Scientist: The target is an acyltransferase from Gammaproteobacteria, with this sequence: MFKFSEKTPKRDDLPLRWLATIILRVSNWKLHGDLPDERKVVICAAPHCSNWDFVNAAAIIIYYGLDVKIMMKQEAFFWPLANFFRRLGFVAIDRKAPAGAVGEATRIMQESETCWLIMTPEGTRKRVKRWKSGFLRIAHEAKVPIALLALDYQHKLFRFEGLVYPEGSIDAQLEKIMAHYDKYRLKRD

The starting minibinder is: MTRREAIEEIFEEALEEIEEGYEEAKEEGDEEKIKFTEEALAMLLELRSAVMKELKRDEEEERRKSQ

The two are predicted to dock like this:
């Protein structure tokens, strides 16, 4: 059983928790490692290779009663799917806002007392050479740490593997973070 | 409301929303949205089947333990 602190964002939806419990038993995916001990964190989730990743991740979030926001492009929030995504914790980002997508996410982080924001930096389910840096720019601007979340398909684990704090150049940190995930991407290929 | 009924309602609501999204995508001619909703529907039906099977096993075990 994972340890929660007063910093951990929480929510409860009993029917969804019942469903999530069953999904996790069927899929055998588990959460491993220590949850971030932070009120506000950007969670970098990689590698993302399957739509089932969303189902299993959502089930873990709901099972533990976590109030986690999953950043999604506004274009995916078309009617009538928007209600379905919002119930699961997805957040639409208005890329046309004056501050752009990074600015909107930063504002949400800053205006909230607690905020755990999950992003998939790859942008696609296809393999890419270079990640999008939005998650890291948000963390730098909002002055919040980045939690490393690895999808370990070999063991069916969502692994929290520590925090990285904003420092130095975006490009240098991005390269270092990407290298952390190399061992998980190579096993998938 | 029972656990089974609550779970069934969740699947019914999700199916309705995804099917409506599929119809909207077809009217727009948006191949990316069509593919997305086709994949989502297939996954939802597969997930529903697996979940309902496991729920039935739980209910049978609960009855056996109460005897």

Every structure and effect here is computed by a model that predicts and rates the interface, and none is measured.

What does L55→V in the binder do?

Colleague: It scores about level with the parent sequence, which stays as it is. L55, on the binder's second helix, rests against the target's I22, and the shorter valine only grazes it. Binder E24 also loses contact with target W79, but neither loss seems to cost much.

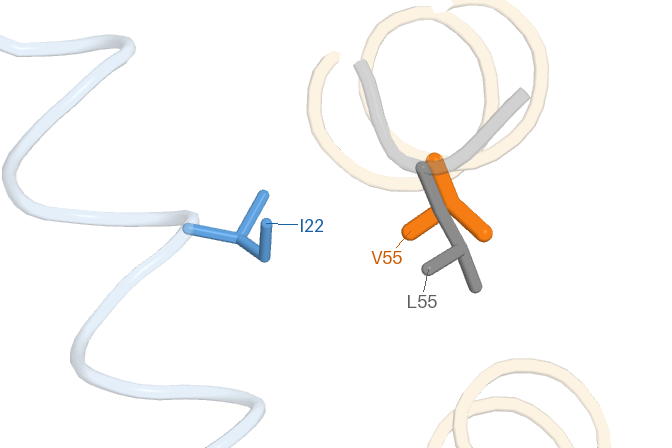
L55→V beside target I22, with the old side chain in gray, the new one in orange and the target in blue. Dashes in these pictures mark polar contacts in a single prediction; the text follows the consensus of the predictions, so the two can differ.

Scientist: What about M43→H together with D58→R?

Colleague: That design scores far below the parent sequence. On the second helix, M43 lies against target N51 and W52, which histidine hardly reaches. Further along, D58 forms a salt bridge with target R25, whereas arginine leans on target I22 and brings its positive charge close to R25. Lost packing and charge repulsion are both plausible causes, but this design can't separate them.

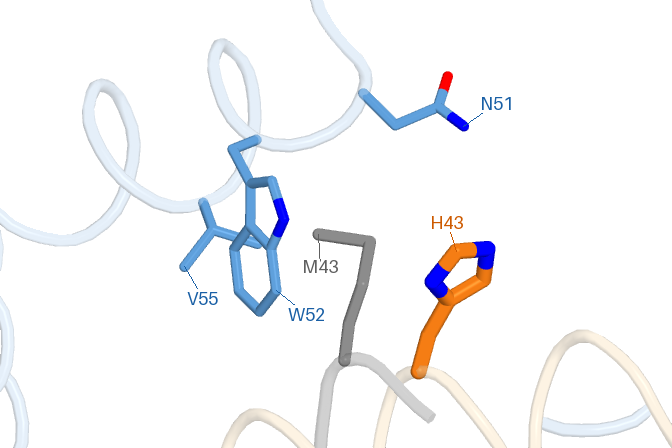
M43→H with target N51, W52 and V55.

Scientist: And E13→D, on the first helix?

Colleague: Predicted affinity is essentially unchanged. Glutamate makes a salt bridge with target R87. Aspartate has the same charge but is one carbon shorter and only brushes the arginine, which suggests that a full bridge matters little here. E13 stays.

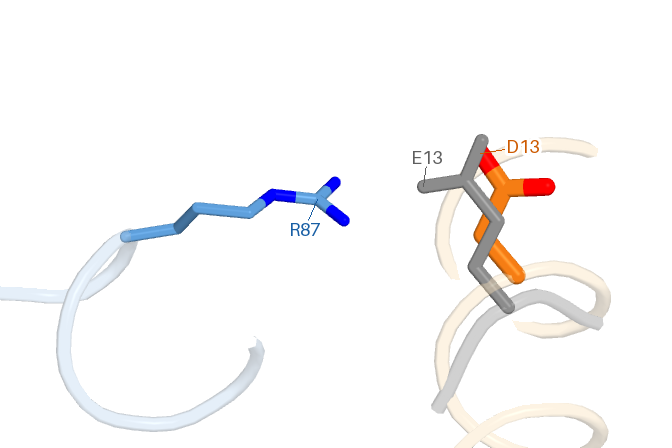
E13→D next to target R87.

Scientist: How does T37→A fare?

Colleague: It scores on a par with the parent sequence and isn't kept. The threonine, on the second helix, lightly touches target F78 and L81, while alanine settles against target W79. Binder E17 gains contact with target N83, and binder E24 leaves W79. The contacts shift with no clear net benefit.

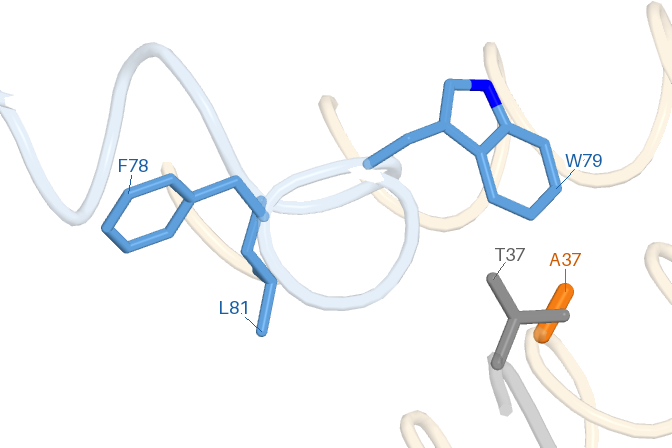
T37→A with target F78, W79 and L81.

Scientist: What happens with I10→V?

Colleague: The swap is expected to reduce affinity. I10, on the first helix, nestles against target P15, L16 and L19. Valine touches the same residues, so the contacts alone don't explain the drop. Binder E24 parts from target W79, but that also happens in designs that hold level. Possibly valine, one carbon smaller, fills this hydrophobic patch less snugly.

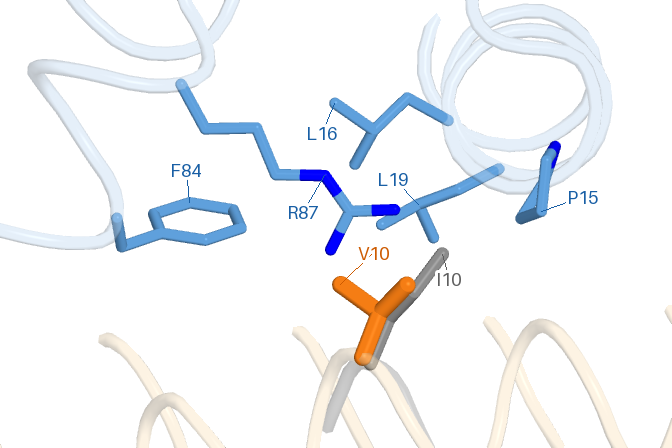
I10→V among target P15, L16, L19, F84 and R87.

Scientist: What does M43→A do on its own?

Colleague: It scores below the parent sequence. Methionine reaches target N51 and W52, while alanine keeps only a faint touch on W52. The binder's first helix changes partners too: E17 shifts its packing from target F84 to L81 and N83, and binder E20 and E24 lose target P80 and W79. A likely reading is that a long side chain at 43 helps seat the binder.

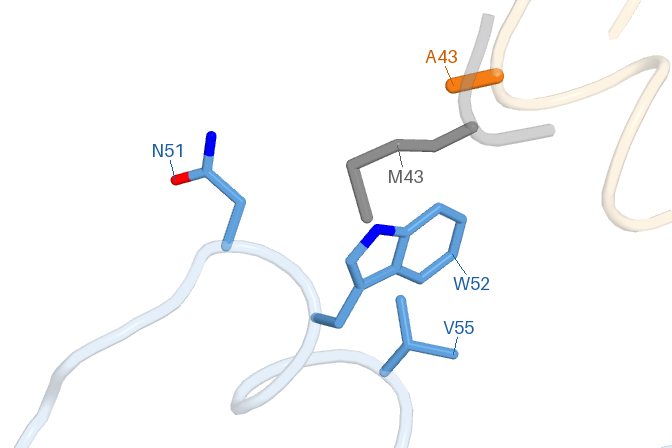
M43→A with target N51, W52 and V55.

Scientist: And E20→V combined with V51→P?

Colleague: The pair scores far below the parent sequence, and the binder can't be placed reliably, so its new contacts are unknown. Before the swaps, E20 on the first helix meets target P80, and V51 on the second sits against target L19 and I22. Proline lacks the backbone hydrogen that a helix uses for bonding, so it may disrupt the second helix, though E20→V could contribute as well.

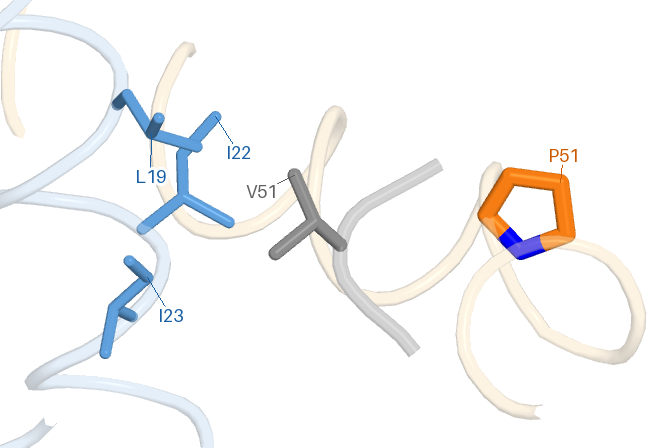
V51→P, laid onto the parent sequence's pose, with target L19, I22 and I23.

Scientist: What about E54→S?

Colleague: Expected affinity stays about the same, and E54 remains. The glutamate, on the second helix, lies along target I22, R25 and V26. Serine gives up that packing but forms a hydrogen bond to R25, which may make up the difference.

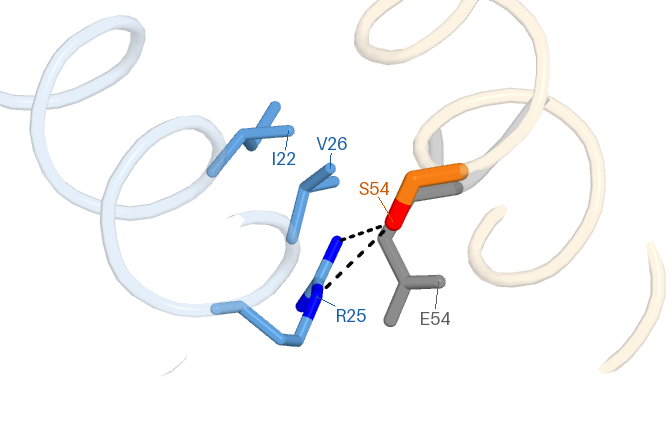
E54→S near target I22, R25 and V26.

Scientist: How does M43→I compare?

Colleague: It is expected to reduce affinity. Isoleucine still contacts target N51 and W52, and the only loss is the familiar one between binder E24 and target W79, so the contacts offer no clear explanation. Since alanine also falls short, I infer that methionine's long, flexible, unbranched shape suits this spot, and that being hydrophobic isn't enough.

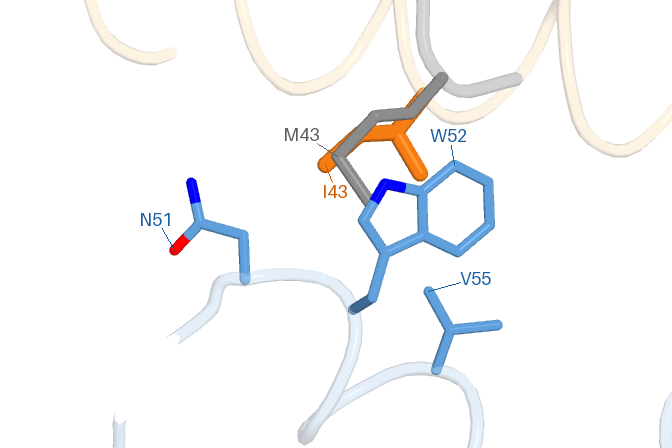
M43→I with target N51, W52 and V55.

Scientist: What comes of I18→V with K33→E?

Colleague: That design scores far below the parent sequence, with no dependable placement on the target. In the parent sequence, I18 on the first helix touches target L81, and K33 on the second lies against target F78. Valine shortens a hydrophobic side chain, while glutamate reverses a charge and offers the aromatic ring less hydrocarbon than lysine does. Either or both could be responsible.

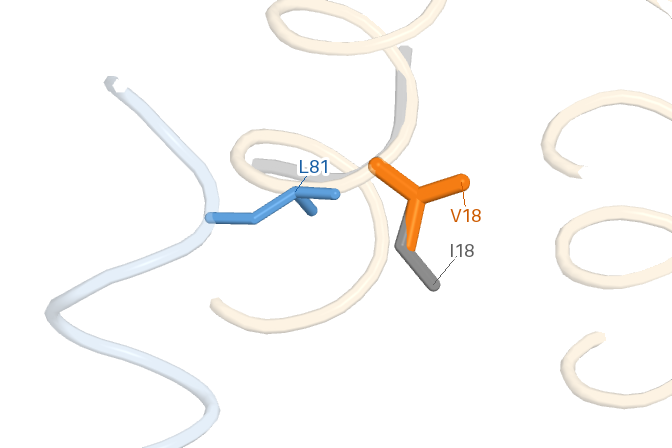
I18→V, laid onto the parent sequence's pose, beside target L81.

Scientist: And D58→L?

Colleague: This swap is expected to enhance affinity, and the design becomes the parent sequence. Aspartate's salt bridge to target R25 gives way to leucine lying against that arginine, and binder E61 now forms a salt bridge with it. Binder L55 loses its contact with target I22. Arginine has a hydrocarbon stem beneath its charged tip, so the gain may come from adding nonpolar contact while another residue pairs with the charge.

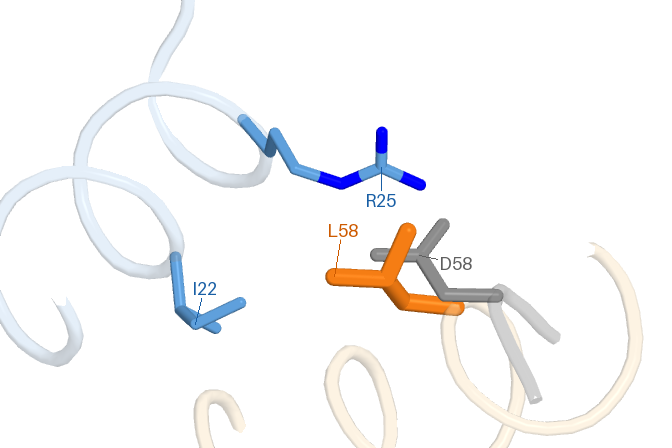
D58→L with target I22 and R25.

Scientist: From there, what do R3→F and I7→M do?

Colleague: Together they score far below the new parent sequence, and no trustworthy bound structure emerges. Early in the first helix, R3 rests on target W18, and I7 on target W18 and L19. Phenylalanine and methionine can both pack against tryptophan in principle, so the trouble may lie in their shapes or the lost charge. Neither swap can be singled out, and both are dropped.

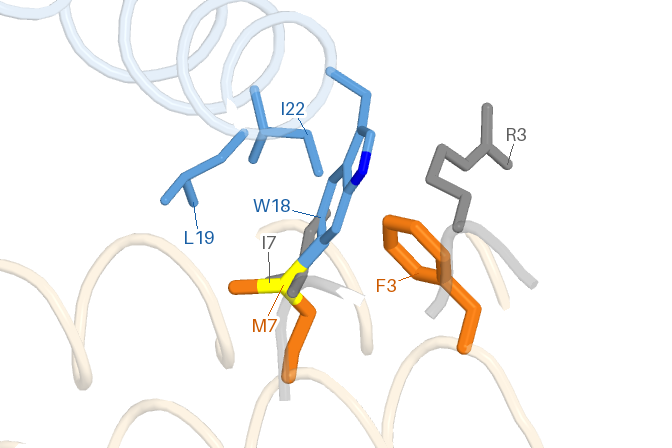
R3→F and I7→M with target W18, L19 and I22.

Scientist: What about L58→E?

Colleague: It scores below the parent sequence, so leucine stays. Glutamate trades leucine's packing on target R25 for a salt bridge, and binder E61 loses its own bridge. Contacts gained between binder F36 and target A76, and binder L55 and target I22, don't compensate. Both acidic residues trail leucine at 58, which suggests that nonpolar contact is worth more here than direct charge pairing.

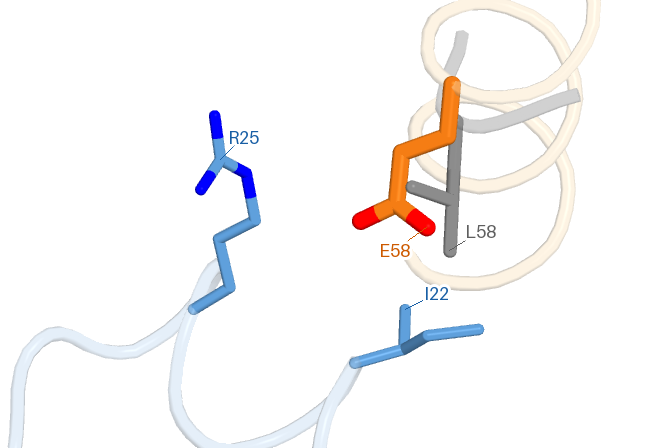
L58→E with target I22 and R25.

Scientist: How does A25→S do?

Colleague: It scores much the same as the parent sequence and isn't carried forward. Alanine, on the first helix, touches target W79, whereas the more polar serine has no consistent partner on the target. As with binder E24, this contact with W79 appears dispensable.

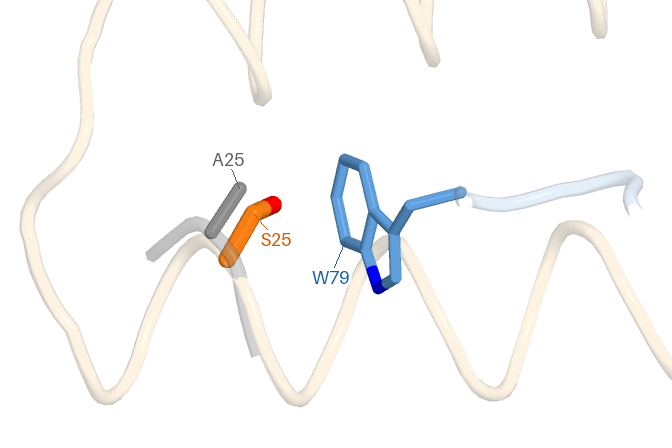
A25→S near target W79.

Scientist: And E17→S together with E61→N?

Colleague: That design scores above the parent sequence, and both swaps are kept. In the parent sequence, E17 on the first helix presses on target P80, L81 and A82, and hydrogen-bonds to the backbone of A82, N83 and F84. Serine only skims P80, L81 and F84. On the second helix, E61 bridges to target R25, while asparagine makes no lasting contact.

Elsewhere, binder F36 gains target A76, binder T37 gains target F78, and binder E54 stops packing against target R25, though it has a salt bridge to it. The contacts lost at the swapped positions don't explain a gain. A smaller residue at 17 may let nearby parts of the binder settle closer, but neither swap appears alone, so the credit can't be assigned.

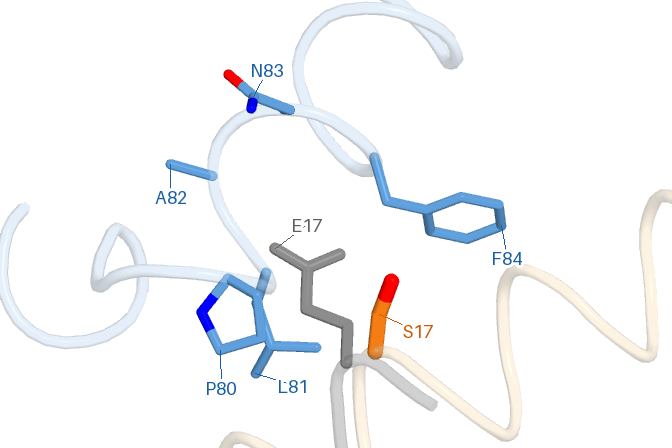
E17→S with target P80, L81, A82, N83 and F84.

Scientist: Which design is best overall?

Colleague: The one carrying D58→L, E17→S and E61→N, which scores far above the start and has a confidently predicted interface. Its sequence is: MTRREAIEEIFEEALESIEEGYEEAKEEGDEEKIKFTEEALAMLLELRSAVMKELKRLEENERRKSQ

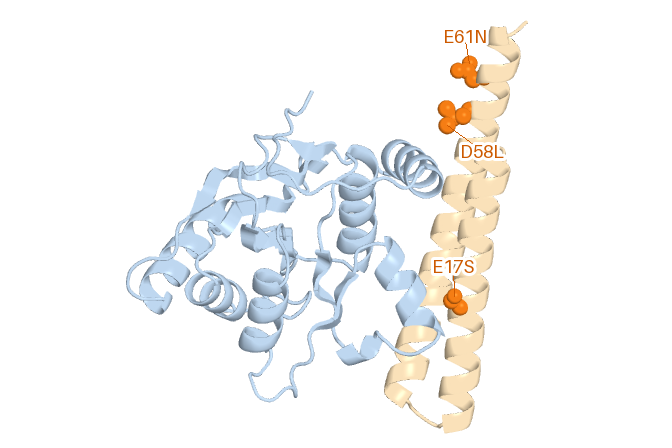
The final complex, with the target in pale blue, the binder in pale orange and the side chains changed by E17→S, D58→L and E61→N as orange spheres.

Scientist: So what does this target want from a binder?

Colleague: The predictions favor two helices covering a largely hydrophobic surface. On the first, binder R3, A6, I7, I10 and F11 cover the target's P15, L16, W18 and L19, while binder A14 and I18 meet target F84 and L81. On the second, binder K33, F36 and T37 meet the target patch of A76, F78, L81 and F85. Binder M43, E46 and L47 gather around target W52, and binder V51, E54, L55 and L58 around target I22.

The clearest preferences come from single swaps: isoleucine over valine at binder position 10, methionine over alanine or isoleucine at 43, and leucine over an acidic residue at 58, where it lies along target R25. A small serine at 17 and a neutral asparagine at 61 are favored as a pair. Positions 13, 25, 37, 54 and 55 each tolerate the swap tried, without benefit.

The predictions argue against trimming or reshaping the side chains at 10 and 43. With less certainty, because the swaps come in pairs, they also warn against a positive charge beside target R25, a proline within the second helix, and the combined changes at binder positions 3 and 7 or 18 and 33.